The target was a DUF83 domain-containing protein from Thermoplasmatales, possibly a single domain of it. Its site was largely helical, mixing leucines with charged side chains, and the binder was an antibody Fv. Every structure and outcome described here was computed, and none was measured experimentally.

Target sequence: MRPEEYRGTDVSYSQICDRRLWLSLHNIYISDGNEFIKEGKYLSEVRKHPGYRSVRIGSNVIDNLEIMSDGSMIVHEYKRGRRALKADLLQVAHYLNCLLEIYGKEATGVLHLSGSRKTVTISLNDYLDDLDRAYLLIDTMRSAEIPKARRNPFCRRGCSFVEFCWG

Starting Fv: VH: QVQLQQPGAELVKPGASVKLSCKASGYTFTDYYMNWVKQRPGQGLEWIGNIHPDVGIGNYNERFKSKATLTVDTSSSTAYMQLSSLTSDDSAVYYCARLGGLYSGLDYWGQGTLVTVSA VL: EIVMTQAAPSVPVTPGESVSISCRSSKSFESTWWGNRLYWFLQRPGQSPQLLIYRVSNRASGVPDRFSGSGSGTAFTLRISRVEAEDVGVYYCLQADGVFLTFGAGTKLELK

Co-folded model of the target and the binder:
Amino acid sequence: MRPEEYRGTDVSYSQICDRRLWLSLHNIYISDGNEFIKEGKYLSEVRKHPGYRSVRIGSNVIDNLEIMSDGSMIVHEYKRGRRALKADLLQVAHYLNCLLEIYGKEATGVLHLSGSRKTVTISLNDYLDDLDRAYLLIDTMRSAEIPKARRNPFCRRGCSFVEFCWG
Amino acid sequence: QVQLQQPGAELVKPGASVKLSCKASGYTFTDYYMNWVKQRPGQGLEWIGNIHPDVGIGNYNERFKSKATLTVDTSSSTAYMQLSSLTSDDSAVYYCARLGGLYSGLDYWGQGTLVTVSA
Amino acid sequence: EIVMTQAAPSVPVTPGESVSISCRSSKSFESTWWGNRLYWFLQRPGQSPQLLIYRVSNRASGVPDRFSGSGSGTAFTLRISRVEAEDVGVYYCLQADGVFLTFGAGTKLELK
């Protein structure tokens, strides 16, 4: 598959919960759908940033894409938490990979953490191996049977499927 | 330092089963597929299958689906391969090897376990 | 099913000479993300296989620059310039198709 055919939310789920990933890959949704996209978009609507908002790249929607005068690109993603989670870092790296595939240009990622008012800069080259393994897991999971429910921190932090798994 | 530790040898009887181990250290065990490879004396390498330790999904070469079963114990960072209904054709060295990903391939290998099926 | 062919079962070589080892796949596995997922391994006598080359032409860490890989489509070559005694062993190519892996039969490098 091409990078832009993978969804950034599935790359994120690959780092969080294999059963939630499986449900997403099989288009199984309850009420609200995407737990992480709503929080990211909420935060970015509160803070307006220079650049194009909600940019569609293949199967992905990027919060903010800033294009500099020299043609270089910056992906801005916004999260509510205090510290960068690997799932969030890899999601941004995935968007950088999609831009490289489609435009042939390296971009830089910036993850904005409103809880700590910090930013984290992301380079695609630092995450190539992690993306490789995430895409491989996603491809394997498409044809797999549903994984068993396993308790993890996301179950308490807003997983839409808590009742399905434990109820 | 990535290390994959395997017992040196196993002596088993025809018709029995054996469970081979591969203990991983120096990396996050649950992030990488573990592969198993067969090599008969004087012969080439033959891919048996792999398993993702986090989800427990195994992928098998069709030739080995009825022979091999791949499992893991994530608490001990150990991958296992059970070989069933052993015959002299199963006498071989069996390697475990980590798949670093499709970028880097099979980047780290165990020393192999020599399985001898006594006739 | 993928078939990997290493046509030469052995190649004799004089120390200091260069040698090429060929590998062919039954179909192309070109990918925009992973590139060509073709790998080369050396197994020295009594040792585990060692990764030499990943994705056609990239040397693994610690591999001398006298080893080089090339190829495209279904035809691939490992070149060893200025062969040394430590290069004796069996060379395997490996093709990946997603998580499914297939080895070639191997080519033994022998000094004369």

Numbering ran sequentially along each chain. Antibody residues are marked VH or VL, and unmarked residues belong to the target. Each step was compared with the baseline, the best design up to that point.

Step 1 combined VH Gly100Pro in CDR-H3 with VL Thr32Ser in CDR-L1, and the ranking was essentially unchanged. Proline, like glycine, only grazed Arg133. Serine retained a hydroxyl and the hydrogen bond to Glu101, and added one to Arg2. Neither substitution was kept.

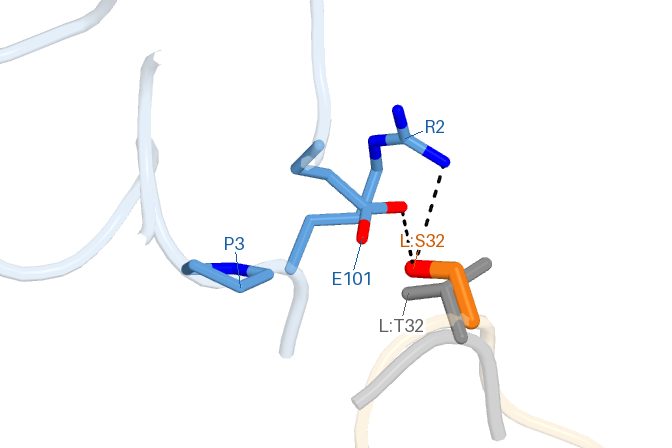
VL Thr32Ser near Arg2, Pro3 and Glu101, with the old side chain gray, the new one orange and target residues blue. The close-ups each come from a single predicted structure, whose polar contacts are dashed; the text goes by what most predictions agree on, which may be fewer bonds.

In step 2, VL Thr32Gln and VL Trp33His left predicted affinity about level. Glutamine lost the Glu101 bond, while histidine lay against Leu100 and Glu101 instead of Pro3, Asn97 and Leu128. VL Trp34 picked up Asn97, suggesting that this loop could redistribute its contacts. The baseline stood.

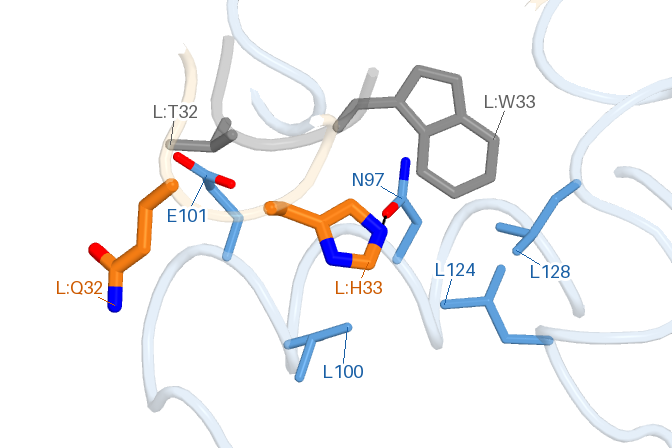
VL Trp33His and VL Thr32Gln, overlaid on the new pose near Asn97, Leu100, Glu101 and Leu128.

Step 3 paired VH Tyr33Lys in CDR-H1 with VH Val55Gly in CDR-H2, and predicted affinity fell sharply. The tyrosine had covered Leu136 and hydrogen-bonded to Thr140, and the valine had rested on Asp18 and Leu137. No reliable complex emerged, plausibly because a charged chain and a glycine covered the leucines poorly.

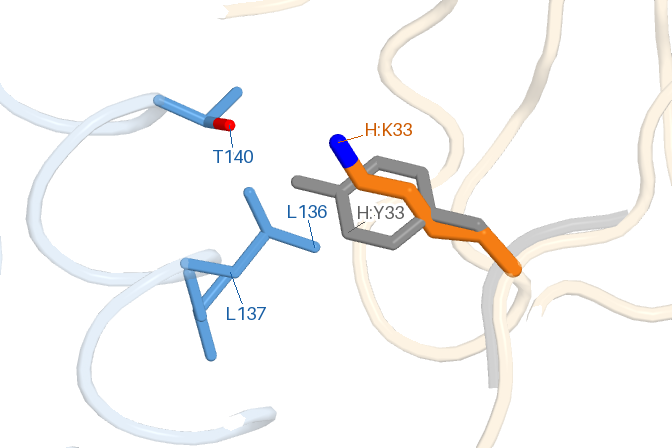
VH Tyr33Lys placed on the baseline pose beside Leu136, Leu137 and Thr140.

VH Tyr33Ala with VH Asn59Gly, in step 4, ranked far lower. This complex could not be modelled with confidence either. The CDR-H2 asparagine had only brushed Thr140, so losing the ring over Leu136 seemed the likelier cause, although the pair was not separated.

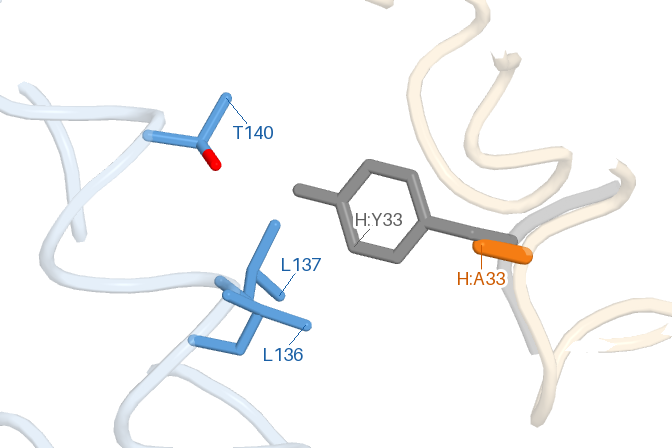
VH Tyr33Ala placed on the baseline pose beside Leu136, Leu137 and Thr140.

Step 5 introduced VH Val55Asp and VH Leu99Tyr, which together were expected to hurt badly. No dependable pose resulted. Aspartate may have been repelled by Asp18, while tyrosine may have crowded CDR-H3, where leucine had only skimmed Leu136.

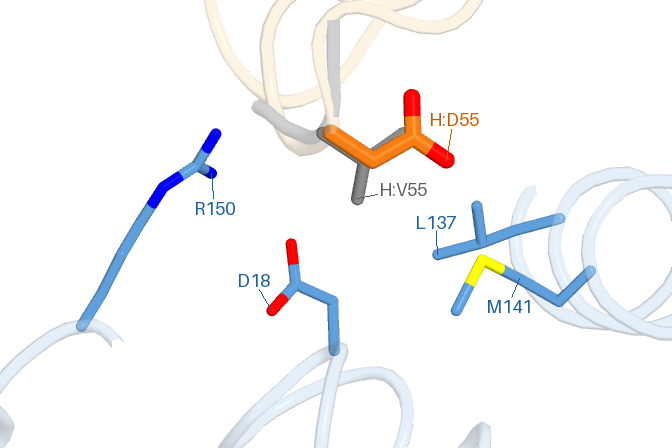
VH Val55Asp placed on the baseline pose among Asp18, Leu137, Met141 and Arg150.

With VH Tyr33Phe and VL Trp33Tyr in step 6, predicted affinity rose. Phenylalanine gave up the Thr140 hydrogen bond but spanned both Leu136 and Leu137, a reasonable match for a nonpolar ring. The VL tyrosine settled on Leu100, leaving the tryptophan's former partners, and VL Trp34 gained a hydrogen bond to Asn97. Both substitutions entered the baseline, with their separate contributions unresolved.

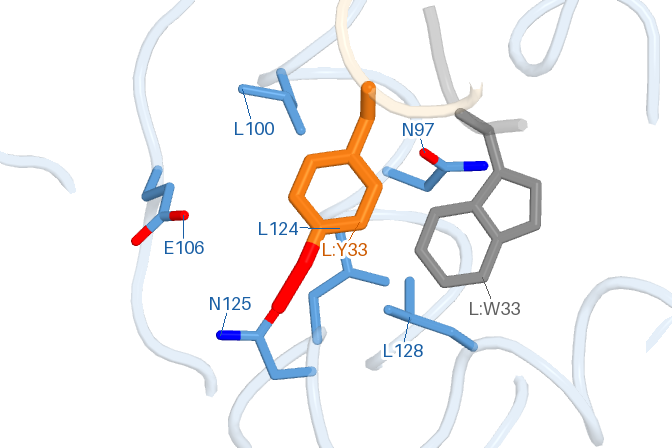
VL Trp33Tyr, overlaid on the new pose near Asn97, Leu100, Leu124 and Leu128.

Step 7, VL Thr32Ser plus VL Arg37Leu, made no appreciable difference to the ranking. A backbone hydrogen bond to Glu101 and the arginine's salt bridge with Asp132 both disappeared. A new backbone bond between VH Ser104 and Asp129 may have compensated. The pair was not retained.

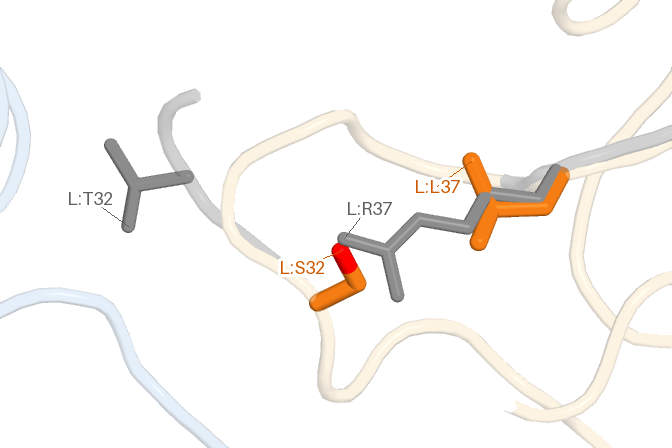
VL Thr32Ser and VL Arg37Leu, overlaid on the new pose, with no target residue close enough to draw.

In step 8, VH Phe33Val and VL Thr32Phe ranked lower. Valine reached Leu136 but not Leu137, and VH Ile57 lost contact with Thr140. The new VL ring lay against Leu100, Glu101 and Gly104, yet this apparently did not offset the reduced leucine coverage.

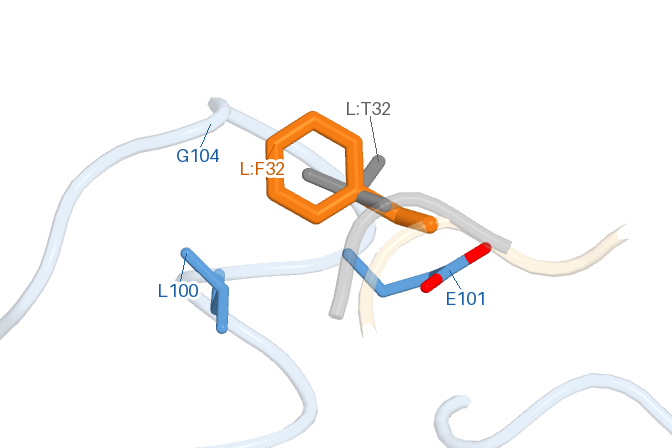
VL Thr32Phe beside Leu100, Glu101 and Gly104.

Step 9 made the single CDR-H2 substitution VH Asp54Gly, which ranked higher. Glycine kept the backbone hydrogen bond to Arg150 but gave up the salt bridge, so the contacts did not readily explain the gain. The aspartate had been close to Asp18 in the starting model, and relief of that repulsion, or greater backbone freedom, may have helped. The glycine was carried forward.

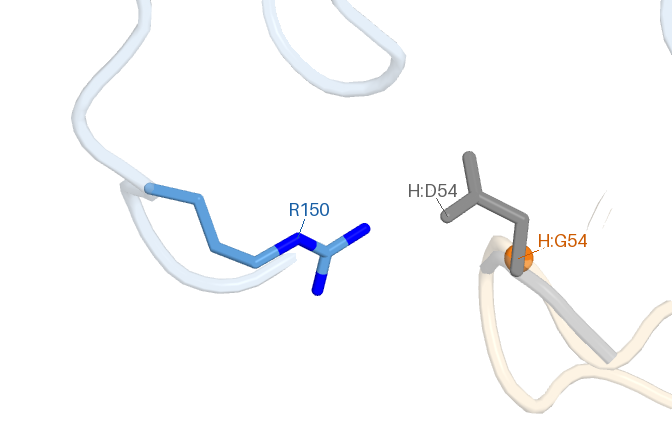
VH Asp54Gly beside Arg150.

Predicted affinity rose in step 10, which joined VH Tyr103Phe in CDR-H3 to VL Phe100Pro in CDR-L3. The tyrosine had made only marginal contact with Asp129, whereas phenylalanine leaned on Leu128 and bonded to Asp129 through the backbone. The less polar ring may have suited the leucine better. Neither residue at VL 100 touched the target steadily, but an indirect effect remained possible. Both substitutions joined the baseline.

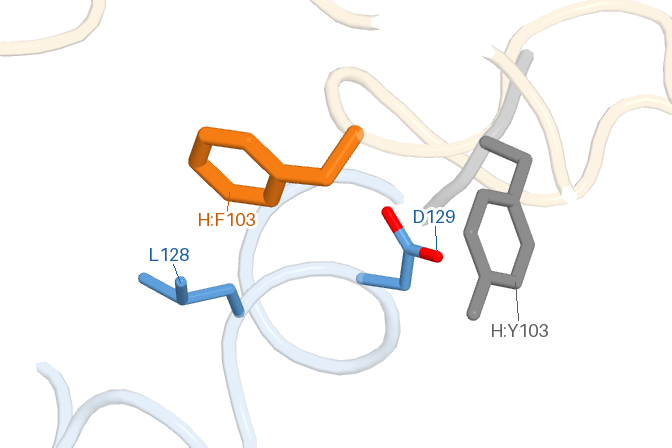
VH Tyr103Phe, overlaid on the new pose beside Leu128 and Asp129.

Step 11 tested VH Val55Arg alone, and the design ranked far lower. Arginine kept the valine's partners and added a salt bridge with Asp18 and a hydrogen bond to the Ser14 backbone. However, the pose shifted, parting VH His52 from Leu137, VH Ile57 from Ala144 and VH Gly100 from Arg133. The long side chain probably fitted only at its neighbors' expense.

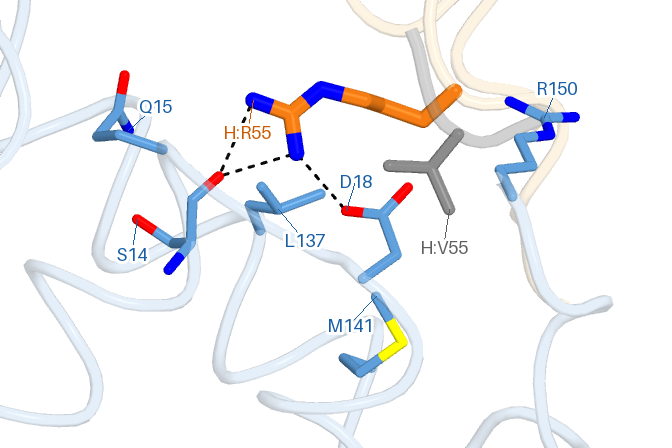
VH Val55Arg among Ser14, Asp18, Leu137 and Arg150.

VH Val55Asn and VH Leu102His followed in step 12, with a steep fall in predicted affinity. Asparagine hydrogen-bonded to Asp18 but left Leu137, as did VH Ile57. In CDR-H3, histidine preserved the leucine's packing and backbone bond with Asp132, although VH Ser104 lost its bond to Asp129. Uncovering Leu137 was a plausible cause, but the histidine could not be excluded.

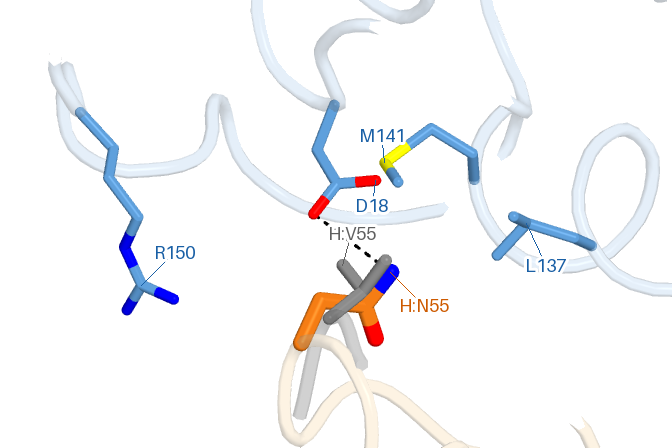
VH Val55Asn among Asp18, Leu137, Met141 and Arg150.

Step 13 combined VH Tyr32Met with VL Ser31Arg and was expected to hurt. Methionine maintained the tyrosine's contact with Arg133. Arginine exchanged a backbone bond to Arg2 for a hydrogen bond to Tyr6 and a salt bridge with Asp139. Meanwhile VL Tyr33 left Leu100 and VH Phe103 lost its Asp129 bond, losses that may have outweighed the new pairings.

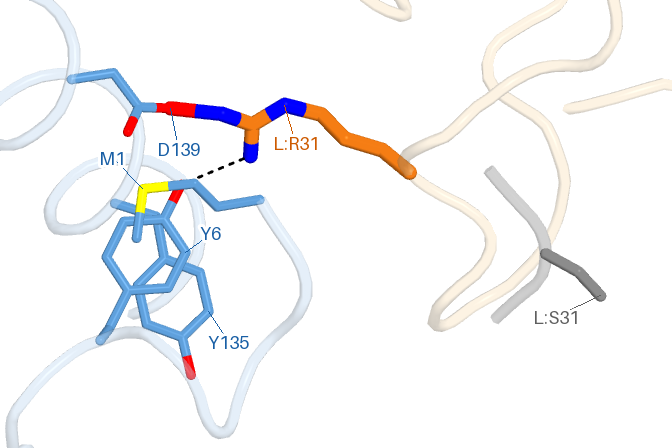
VL Ser31Arg, overlaid on the new pose near Met1, Tyr6, Tyr135 and Asp139.

In step 14, VH Leu102Asp on its own lowered predicted affinity drastically. The leucine had sat against Asp132 with a backbone hydrogen bond, whereas the variant yielded no trustworthy pose. A carboxylate facing Asp129 and Asp132 was probably repelled.

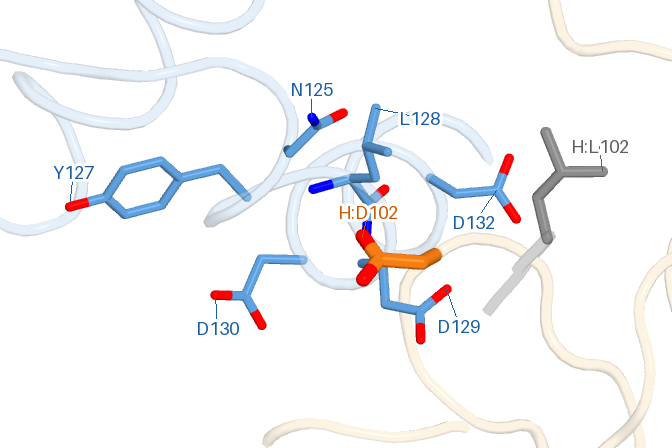
VH Leu102Asp placed on the baseline pose near Leu128, Asp129, Asp130 and Asp132.

Step 15, VH Ser104Gly with VL Arg37Trp, ranked far lower. The serine's hydrogen bond to Asp129 and the arginine's salt bridge with Asp132 were lost, neither replacement made a stable contact, and the pose moved. Because removing that bridge had been tolerated in step 7, tryptophan's bulk or the missing serine hydroxyl seemed more likely responsible.

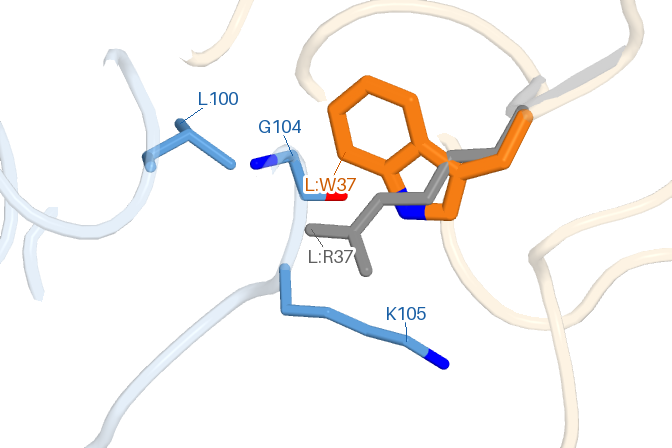
VL Arg37Trp, overlaid on the new pose near Leu100, Gly104 and Lys105.

The best design was the baseline from step 10, which ranked far higher than the start and had a confidently predicted interface. It carried VH Tyr33Phe, VH Asp54Gly, VH Tyr103Phe, VL Trp33Tyr and VL Phe100Pro.

Final Fv: VH: QVQLQQPGAELVKPGASVKLSCKASGYTFTDYFMNWVKQRPGQGLEWIGNIHPGVGIGNYNERFKSKATLTVDTSSSTAYMQLSSLTSDDSAVYYCARLGGLFSGLDYWGQGTLVTVSA VL: EIVMTQAAPSVPVTPGESVSISCRSSKSFESTYWGNRLYWFLQRPGQSPQLLIYRVSNRASGVPDRFSGSGSGTAFTLRISRVEAEDVGVYYCLQADGVPLTFGAGTKLELK

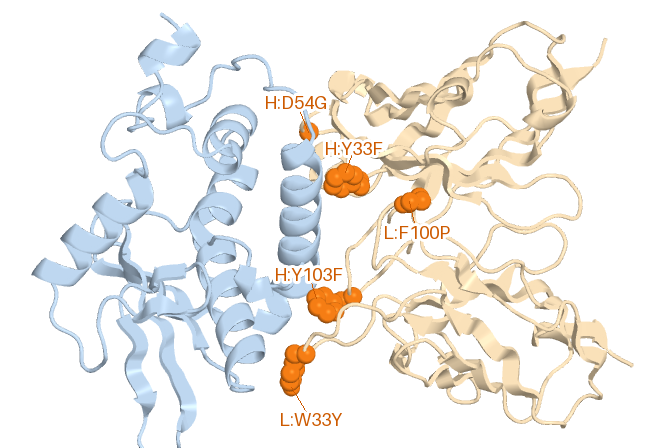
The final complex, with the target pale blue, the binder pale orange and side chains differing from the start as orange spheres.

Overall, the predictions favored nonpolar coverage of the target's leucines. Leu136 and Leu137 were best served by an aromatic ring at VH 33, with compact valine at VH 55 and isoleucine at VH 57 also covering Leu137. VH Phe103 and VL Trp34 covered Leu128, and VL Tyr33 covered Leu100. Along the acidic stretch, the preferred design had leucine at VH 102 against Asp132 and a small hydroxyl at VH 104 for Asp129, while glycine outranked aspartate at VH 54.

The predictions argued against acid at VH 102 and arginine at VH 55. Within paired substitutions, they also disfavored small or charged residues at VH 33, glycine or polar residues at VH 55, and tryptophan at VL 37. Added salt bridges did not pay off where they disturbed the surrounding packing.